Engineer: Our target, Darcynin from Mesoterricola, offers a site where helix meets strand and greasy side chains lie among charged ones. A nanobody has to cover the former without stranding the latter. The target sequence is: MKYMVVMTMKFSSAWLAMPREQRNRFNETRLGPILGRYQERVRLRFFDAEAFRADVSDFVLFEFEDPKDYYFLMEELRDTELFTQDWITVKDLFLGIEGGYREFEKEMQHE

The starting nanobody, numbered sequentially along its chain, is: QVQLVESGGGLVQPGRSLRLSCAASGYNFSGELMAWYRQAPGKQRELVASIYIYGYAYYADSVKGRFTISRDNGKNTVYLQMNSLKPEDTAVYYCNVGSLVYWGQGTQVTVSS

Modelled complex:
Amino acid sequence: MKYMVVMTMKFSSAWLAMPREQRNRFNETRLGPILGRYQERVRLRFFDAEAFRADVSDFVLFEFEDPKDYYFLMEELRDTELFTQDWITVKDLFLGIEGGYREFEKEMQHE
Amino acid sequence: QVQLVESGGGLVQPGRSLRLSCAASGYNFSGELMAWYRQAPGKQRELVASIYIYGYAYYADSVKGRFTISRDNGKNTVYLQMNSLKPEDTAVYYCNVGSLVYWGQGTQVTVSS
């Protein structure tokens, strides 16, 4: 069963005011290793959103088969300065199951 | 439709360098993870390095400090700069996009004296 989380977020003024070199270093040395550990279990896709909503700058799709992998990824991310220093604010978080009703119908036909 | 074409492999002596390229077409991969995997004979395929659009890069411990992954989103291309090559780096190197979804055909890298 495949799950999808849609996370909408806004980068804070504290993050945006940070020198680009400092942001790049954080991305390379802090976020990269975390995302890499989960890259085979959680597929991420990044989207720019600021042209469409004033309160959302980006959203990310998280695709996974085991919710434990998503949860552990989020725990590692919550320990980073993105969350401990409020460099991002999560606006909405939606969880869905891809084709869940169709999978239910298939299971009811297996006899 | 979606095509991933690797290039830059070859036979080199230990201590030398190679640069691999993977050109992607048929899809805009800017929001996707791009990665290099390798598989040596008799071994399981292993992740070498990966990178997201914002520079979130990951390296296997065995290649840290020697290999550098980069991407050119305008050319839809990912690169692997491999310095200080060792015999144990000998493998077929595969380009991967979308966290195991799309694969290239691979390019052979052989490091031998």

How does it sit?

Analyst: Every structure and outcome here is computed, not measured. The binder's CDR2 tyrosines lie against the target's Leu31, Leu35, Phe46 and their neighbors, while CDR1, CDR3 and the framework meet the target's Gln39, Glu40 and Arg43. Each trial mutates the best binder so far, the parent.

Engineer: Is there any predicted binding benefit from Tyr54→Leu with Ser99→Ile?

Analyst: None. The pair is a large predicted liability. The binder's Tyr54 hydrogen-bonds to the target's Asp48 and Asp58, which leucine cannot do, and its Ser99 to the backbone of target Gln39. The variant has no reliable pose, so neither mutation can be singled out.

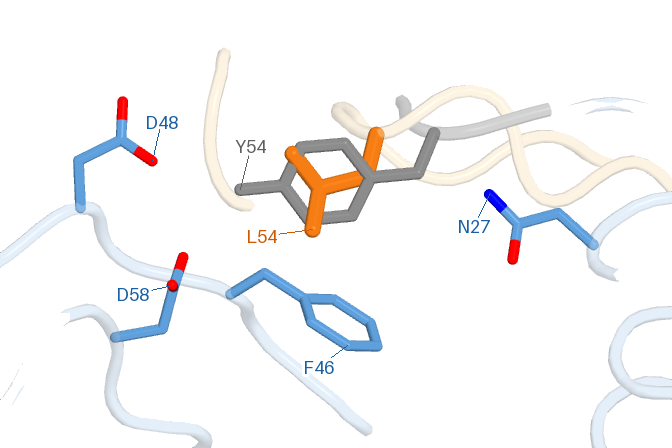
Tyr54→Leu beside target Asn27, Phe46, Asp48 and Asp58, with the old side chain gray, the new one orange and target residues blue. These views use one predicted model apiece and draw its polar contacts as dashes; the discussion ignores those that don't recur across predictions.

Engineer: Do Ser50→Asp, Ser99→Glu and Leu100→Arg render the binder less effective?

Analyst: Yes, far less effective in the prediction, with no dependable placement. The parent's serines hydrogen-bond to the target's Gln39, and its Leu100 rests against target Glu40. The new charges may be costly to bury there, even with opposite charges nearby.

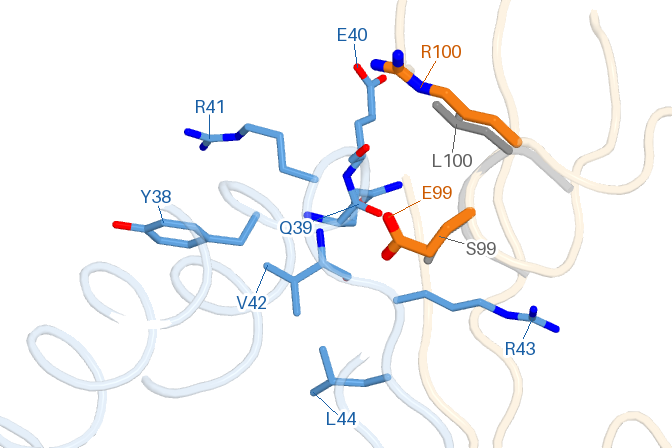
Ser99→Glu and Leu100→Arg, laid onto the parent's pose, near target Gln39, Glu40 and Arg43.

Engineer: Is binding enhanced by Glu32→Ser with Leu100→Asp?

Analyst: No, predicted binding is greatly diminished, and the pose is uncertain. Serine cannot keep the salt bridge from binder Glu32 to target Arg43, and aspartate at 100 could repel the target's Glu40. Either might contribute.

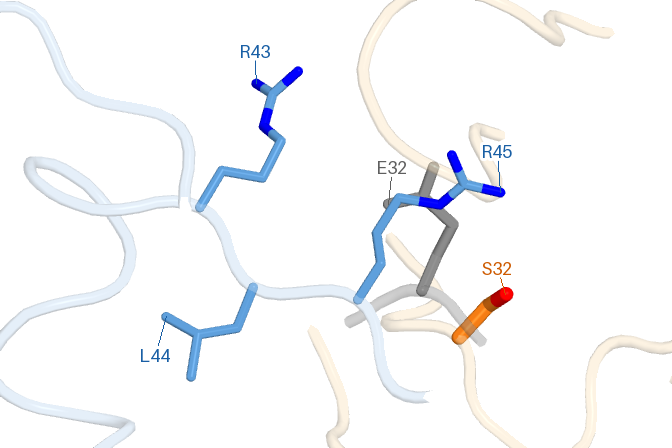
Glu32→Ser near target Arg43, Leu44 and Arg45.

Engineer: Would Leu33→Gln with Leu100→Asn make a stronger or a weaker candidate?

Analyst: Much weaker, the prediction suggests, with no trustworthy pose. These binder leucines lean on the target's Gln39 and Glu40. Polar residues have hydrocarbon stems too, and amides may cover them less well.

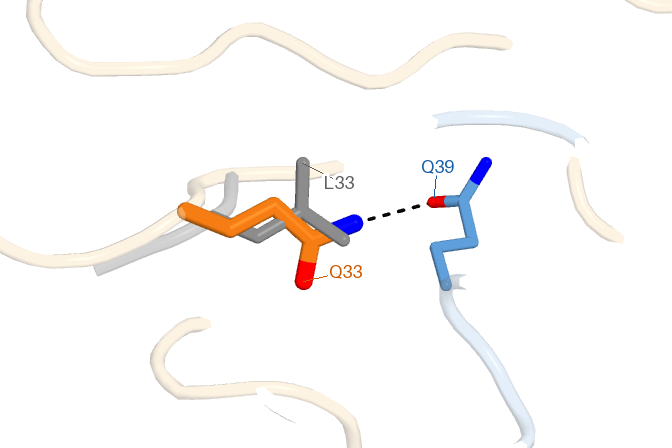
Leu33→Gln beside target Gln39.

Engineer: Would Gly31→Ser, Tyr54→Gly and Tyr58→Lys hurt the binder's grip?

Analyst: Yes, they are predicted to weaken it. The binder's Ser31 keeps the backbone hydrogen bond to target Phe46 and adds contact with Phe47. But glycine at 54 gives up packing on target Phe46 and bonds to Asp48 and Asp58. Lysine at 58 trades ring contact with target Pro33 and Gly36 for a hydrogen bond to the Gly36 backbone. The lost ring surface probably outweighs the gains.

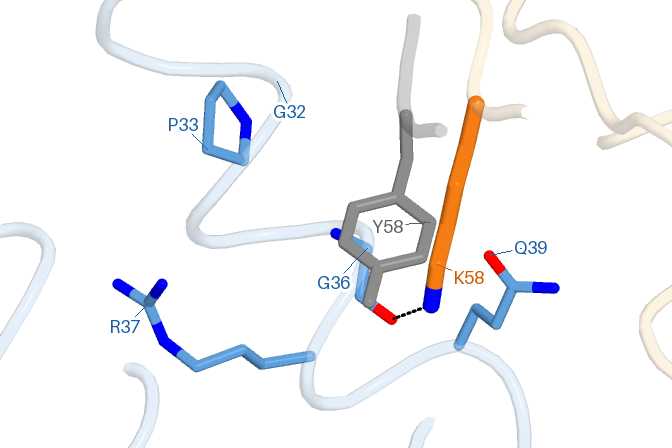
Tyr58→Lys near target Gly32, Pro33, Gly36 and Arg37.

Engineer: If the binder carried Gly31→Asn and Tyr52→Gln, would binding get stronger?

Analyst: No, it is predicted to weaken sharply, leaving no credible pose. The binder's Tyr52 fills a hydrophobic patch made by target Leu35, Leu44 and Phe46, which glutamine probably suits poorly. Asparagine at 31 might also disturb the backbone pairing with target Phe46.

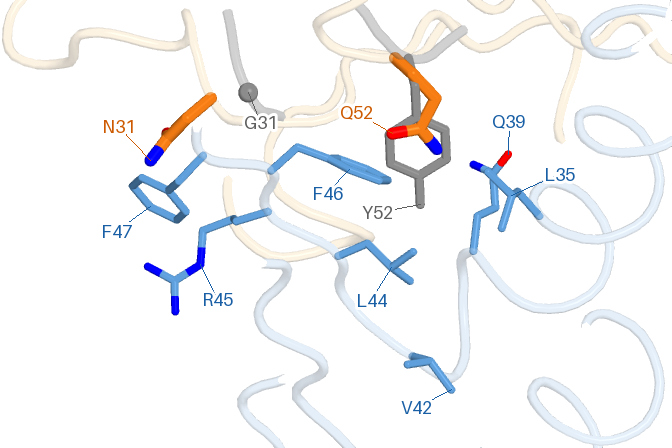
Tyr52→Gln and Gly31→Asn near target Leu35, Leu44 and Phe46.

Engineer: Any binding benefit from Tyr56→Phe with Ala57→Pro?

Analyst: Yes, a predicted benefit, and this becomes the parent. The binder's Phe56 keeps the tyrosine's contacts with target Asn27, Leu31, Leu35 and Phe46, so the hydroxyl looks dispensable in this mostly greasy spot. Its Pro57 settles against target Glu28, which alanine only grazes, and may stiffen the loop. The credit is shared.

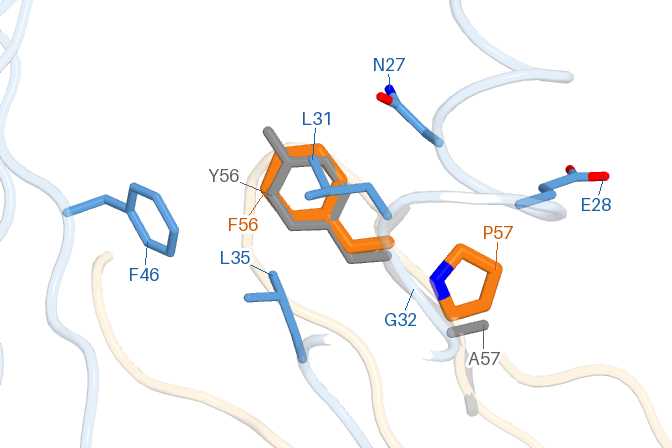
Tyr56→Phe and Ala57→Pro near target Asn27, Glu28, Leu31, Leu35 and Phe46.

Engineer: Do Phe56→Ser and Tyr102→Gln render the binder less effective?

Analyst: Yes, predicted binding falls steeply. Serine at 56 only skims the patch the ring fills, and binder position 102 loses its faint touch on target Arg43. The binder's CDR3 also loses hydrogen bonds to target Gln39 and Arg43 and packing on Glu40. The vacated patch is the likelier cause.

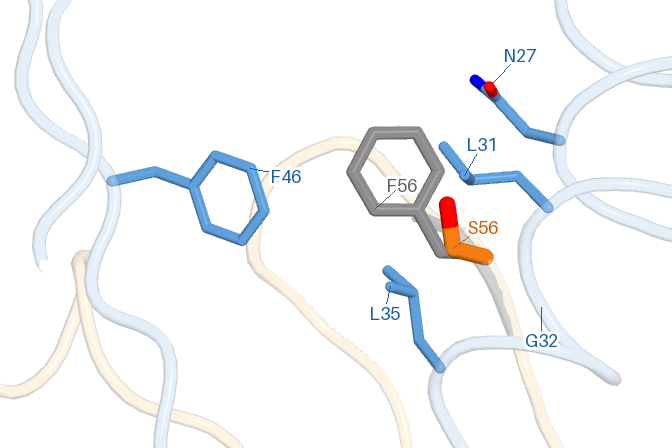
Phe56→Ser near target Asn27, Leu31, Leu35 and Phe46.

Engineer: Is binding enhanced by Gly31→Val with Pro57→Gly?

Analyst: No, it is greatly diminished in the prediction. Binder position 31 loses its backbone bond to target Phe46, perhaps because branched valine fits badly. Glycine at 57 gives up the proline's snug contact with target Glu28 and probably loosens the loop.

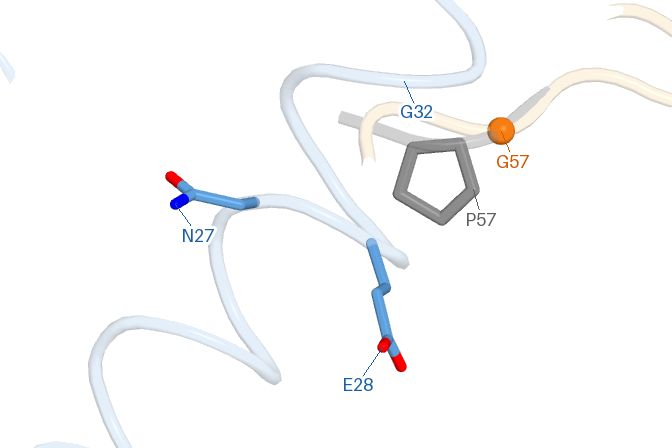
Pro57→Gly near target Asn27, Glu28 and Gly32.

Engineer: Would Tyr54→Arg with Leu100→Asn be a stronger or a weaker candidate?

Analyst: Weaker, it seems from the prediction. The binder's Arg54 stays against target Phe46 and turns hydrogen bonds with Asp48 and Asp58 into salt bridges. However, its Asn100 scarcely reaches target Glu40, its Tyr37 stops packing there, and backbone bonds from its Gly31 and Gly98 disappear. The arginine itself may not be at fault.

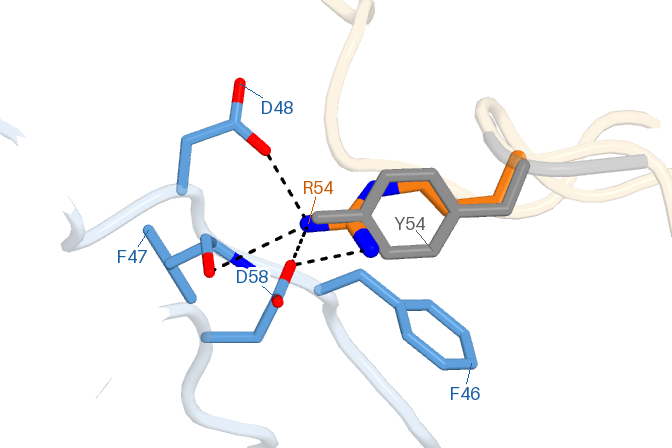
Tyr54→Arg near target Phe46, Asp48 and Asp58.

Engineer: Would Ile53→Ser, Tyr54→Lys and Ser99→Trp hurt the grip?

Analyst: No, they are predicted to improve it, and all pass into the parent. The binder's Lys54 lies along target Phe46 and forms salt bridges with Asp48 and Asp58. Its Trp99 keeps the hydrogen bond to the target's Gln39 backbone and spreads over Val42 as well as Arg43. Binder position 53 is peripheral before and after. Charge pairing and added surface plausibly outweigh the contacts lost by binder Gly31, Gly98 and Val101.

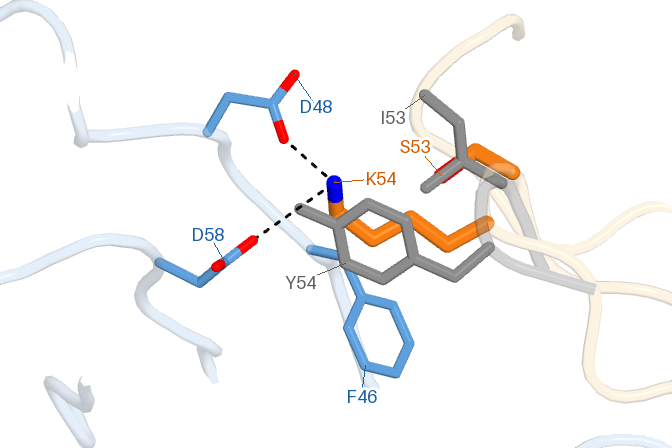
Tyr54→Lys and Ile53→Ser near target Phe46, Asp48 and Asp58.

Engineer: If the binder carried Phe29→Asp and Ala35→Val, would binding get stronger?

Analyst: Yes, it is predicted to, making this the parent. Direct contacts don't explain it: binder position 29 stays off the target, and 35 still only brushes target Gln39. The effect may be indirect. The binder's Glu32 swaps its salt bridge with target Arg43 for a bond to the Phe46 backbone, while its Tyr58 gains target Arg37 and its Trp99 gains target Leu44.

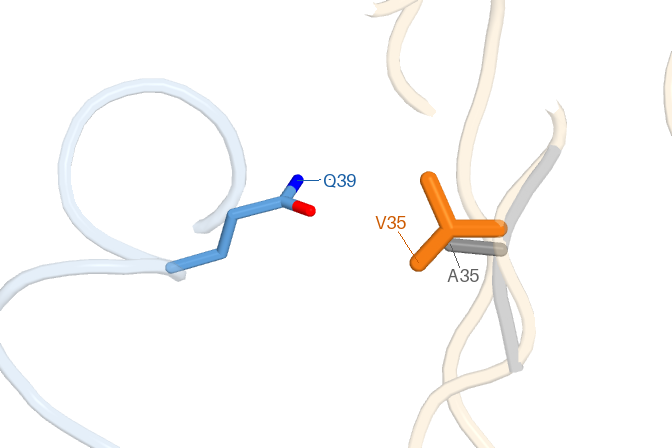
Ala35→Val beside target Gln39.

Engineer: Any binding benefit from Lys54→Tyr, Phe56→Tyr and Trp99→Ser?

Analyst: None. Restoring these starting residues is a large predicted liability. The binder's Tyr56 packs as phenylalanine does, but its Tyr54 replaces the salt bridges with a hydrogen bond to target Asp48. Its Ser99 loses target Gln39 and Leu44 and hardly meets Arg43. That points toward 54 and 99 without separating them.

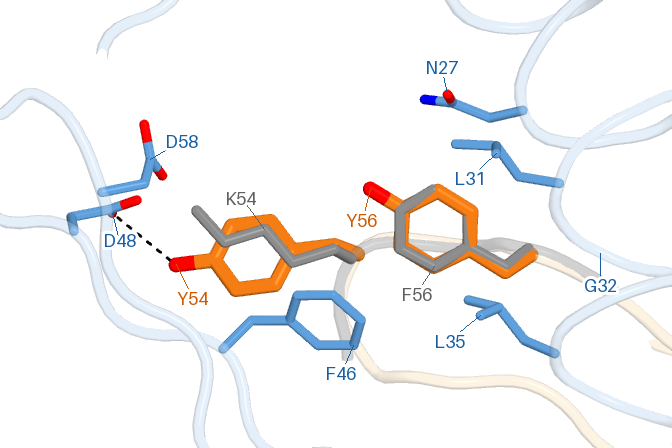
Phe56→Tyr and Lys54→Tyr near target Leu31, Leu35, Phe46, Asp48 and Asp58.

Engineer: Do Lys54→Arg, Phe56→Gly and Tyr58→Arg render the binder less effective?

Analyst: Yes, far less, and the predicted pose changes. Binder positions 54 and 56 lose steady contact, while 58 leaves its stretch of target helix for a salt bridge with target Glu28. Removing both rings probably unseats CDR2, and the new charge pair does not compensate.

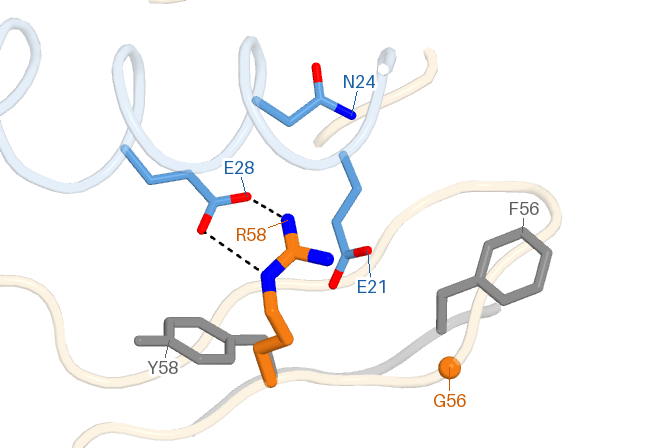
Tyr58→Arg and Phe56→Gly, with the old binder laid onto the new pose, near target Glu21, Asn24 and Glu28.

Engineer: Is binding enhanced by Leu33→Asn, Tyr58→Gln and Leu100→His?

Analyst: No, predicted binding is much diminished, despite new hydrogen bonds from binder Asn33 to target Gln39 and binder His100 to target Glu40. The binder's Gln58 keeps target Gly32 and Gly36 but loses Pro33 and Arg37, and its Trp99 slips off target Leu44. Polar bonds, which compete with water, may not repay the lost packing.

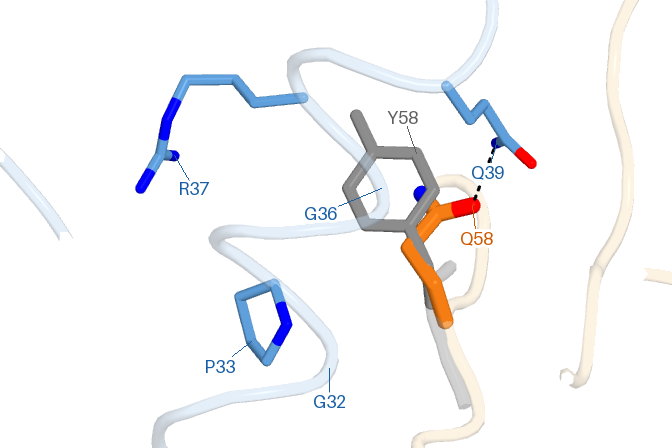
Tyr58→Gln near target Gly32, Pro33, Gly36 and Arg37.

Engineer: Would Tyr58→Ser with Trp99→Thr be a stronger or a weaker candidate?

Analyst: Much weaker, by the prediction. Serine barely reaches target Gly32 and Gly36, whose lack of side chains leaves room for a flat ring. Threonine keeps only a faint touch on target Arg43, and binder Tyr37 loses its bond to target Glu40. Both replacements appear too small.

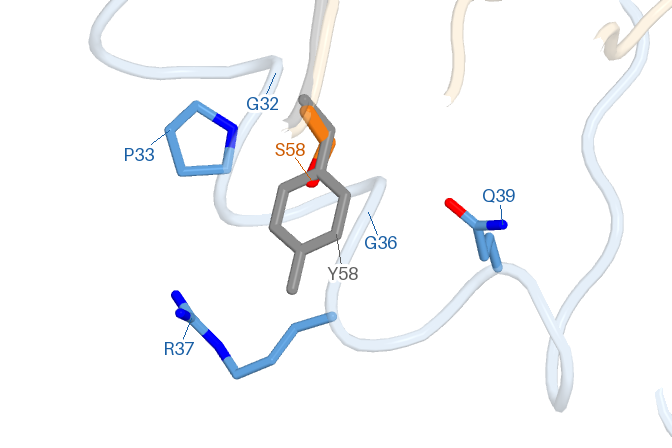
Tyr58→Ser near target Gly32, Pro33, Gly36 and Arg37.

Engineer: Would Tyr52→Val with Trp99→Tyr hurt the grip?

Analyst: Yes, they are predicted to weaken it badly, with no convincing pose. Valine is hydrophobic but probably too short to span target Leu35, Leu44 and Phe46. Whether tyrosine alone could replace the binder's Trp99 remains open.

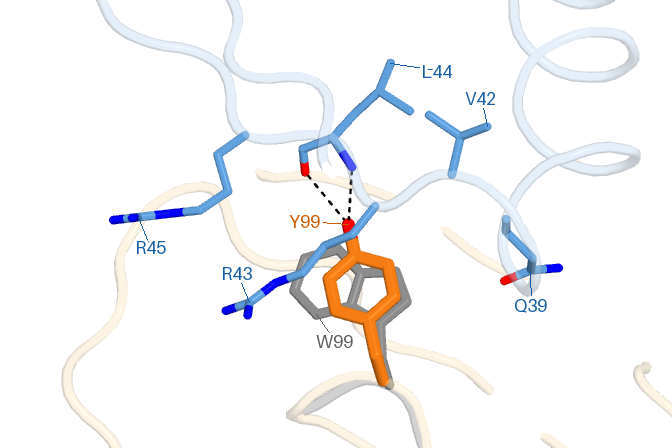
Trp99→Tyr near target Gln39, Val42, Arg43 and Leu44.

Engineer: If the binder carried Phe56→Val and Tyr58→His, would binding get stronger?

Analyst: No, it is predicted to weaken greatly, and the placement is uncertain. Valine offers less surface to target Leu31 and Leu35, and histidine is a smaller, more polar cover for target Gly32, Pro33 and Gly36. Either could matter.

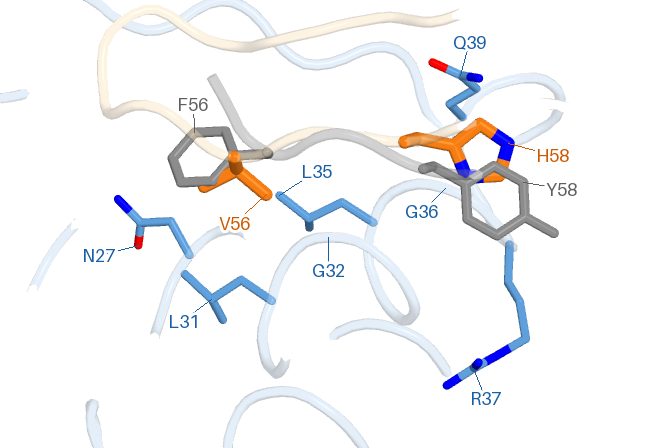
Tyr58→His and Phe56→Val near target Leu31, Gly32, Leu35, Gly36 and Arg37.

Engineer: Which design comes out best overall?

Analyst: The one carrying Phe29→Asp, Ala35→Val, Ile53→Ser, Tyr54→Lys, Tyr56→Phe, Ala57→Pro and Ser99→Trp. Its predicted binding is far better than the start's, with a confidently modelled interface. Its sequence is: QVQLVESGGGLVQPGRSLRLSCAASGYNDSGELMVWYRQAPGKQRELVASIYSKGFPYYADSVKGRFTISRDNGKNTVYLQMNSLKPEDTAVYYCNVGWLVYWGQGTQVTVSS

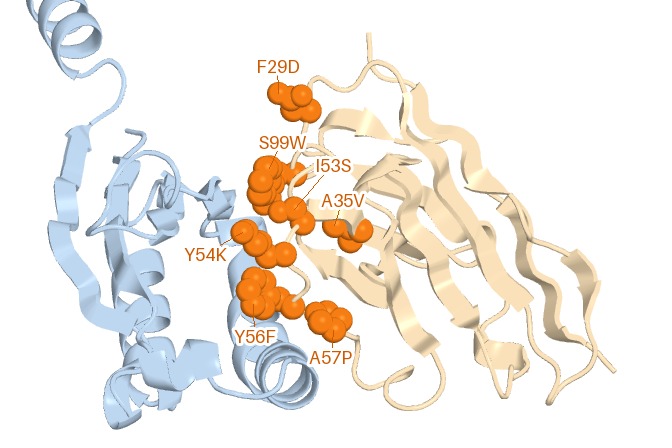
The final complex, with the target pale blue, the binder pale orange and side chains that differ from the start as orange spheres.

Engineer: So what does this target want from a binder?

Analyst: The predictions favor broad rings: binder Tyr52 and Phe56 on the patch around target Leu35 and Phe46, Tyr58 over the target's helix glycines, and Trp99 against target Arg43 and Leu44. They favor lysine at binder 54, facing target Asp48 and Asp58, and proline at 57, against target Glu28. Around target Gln39 and Glu40, they favor keeping the binder's Leu33 and Leu100, along with its hydrogen-bonding Tyr37 and Ser50.

They disfavor shrinking those rings, replacing those leucines with polar or charged residues, and trading packing for an extra hydrogen bond or salt bridge. Because mutations always come in groups here, each single-position preference remains an inference.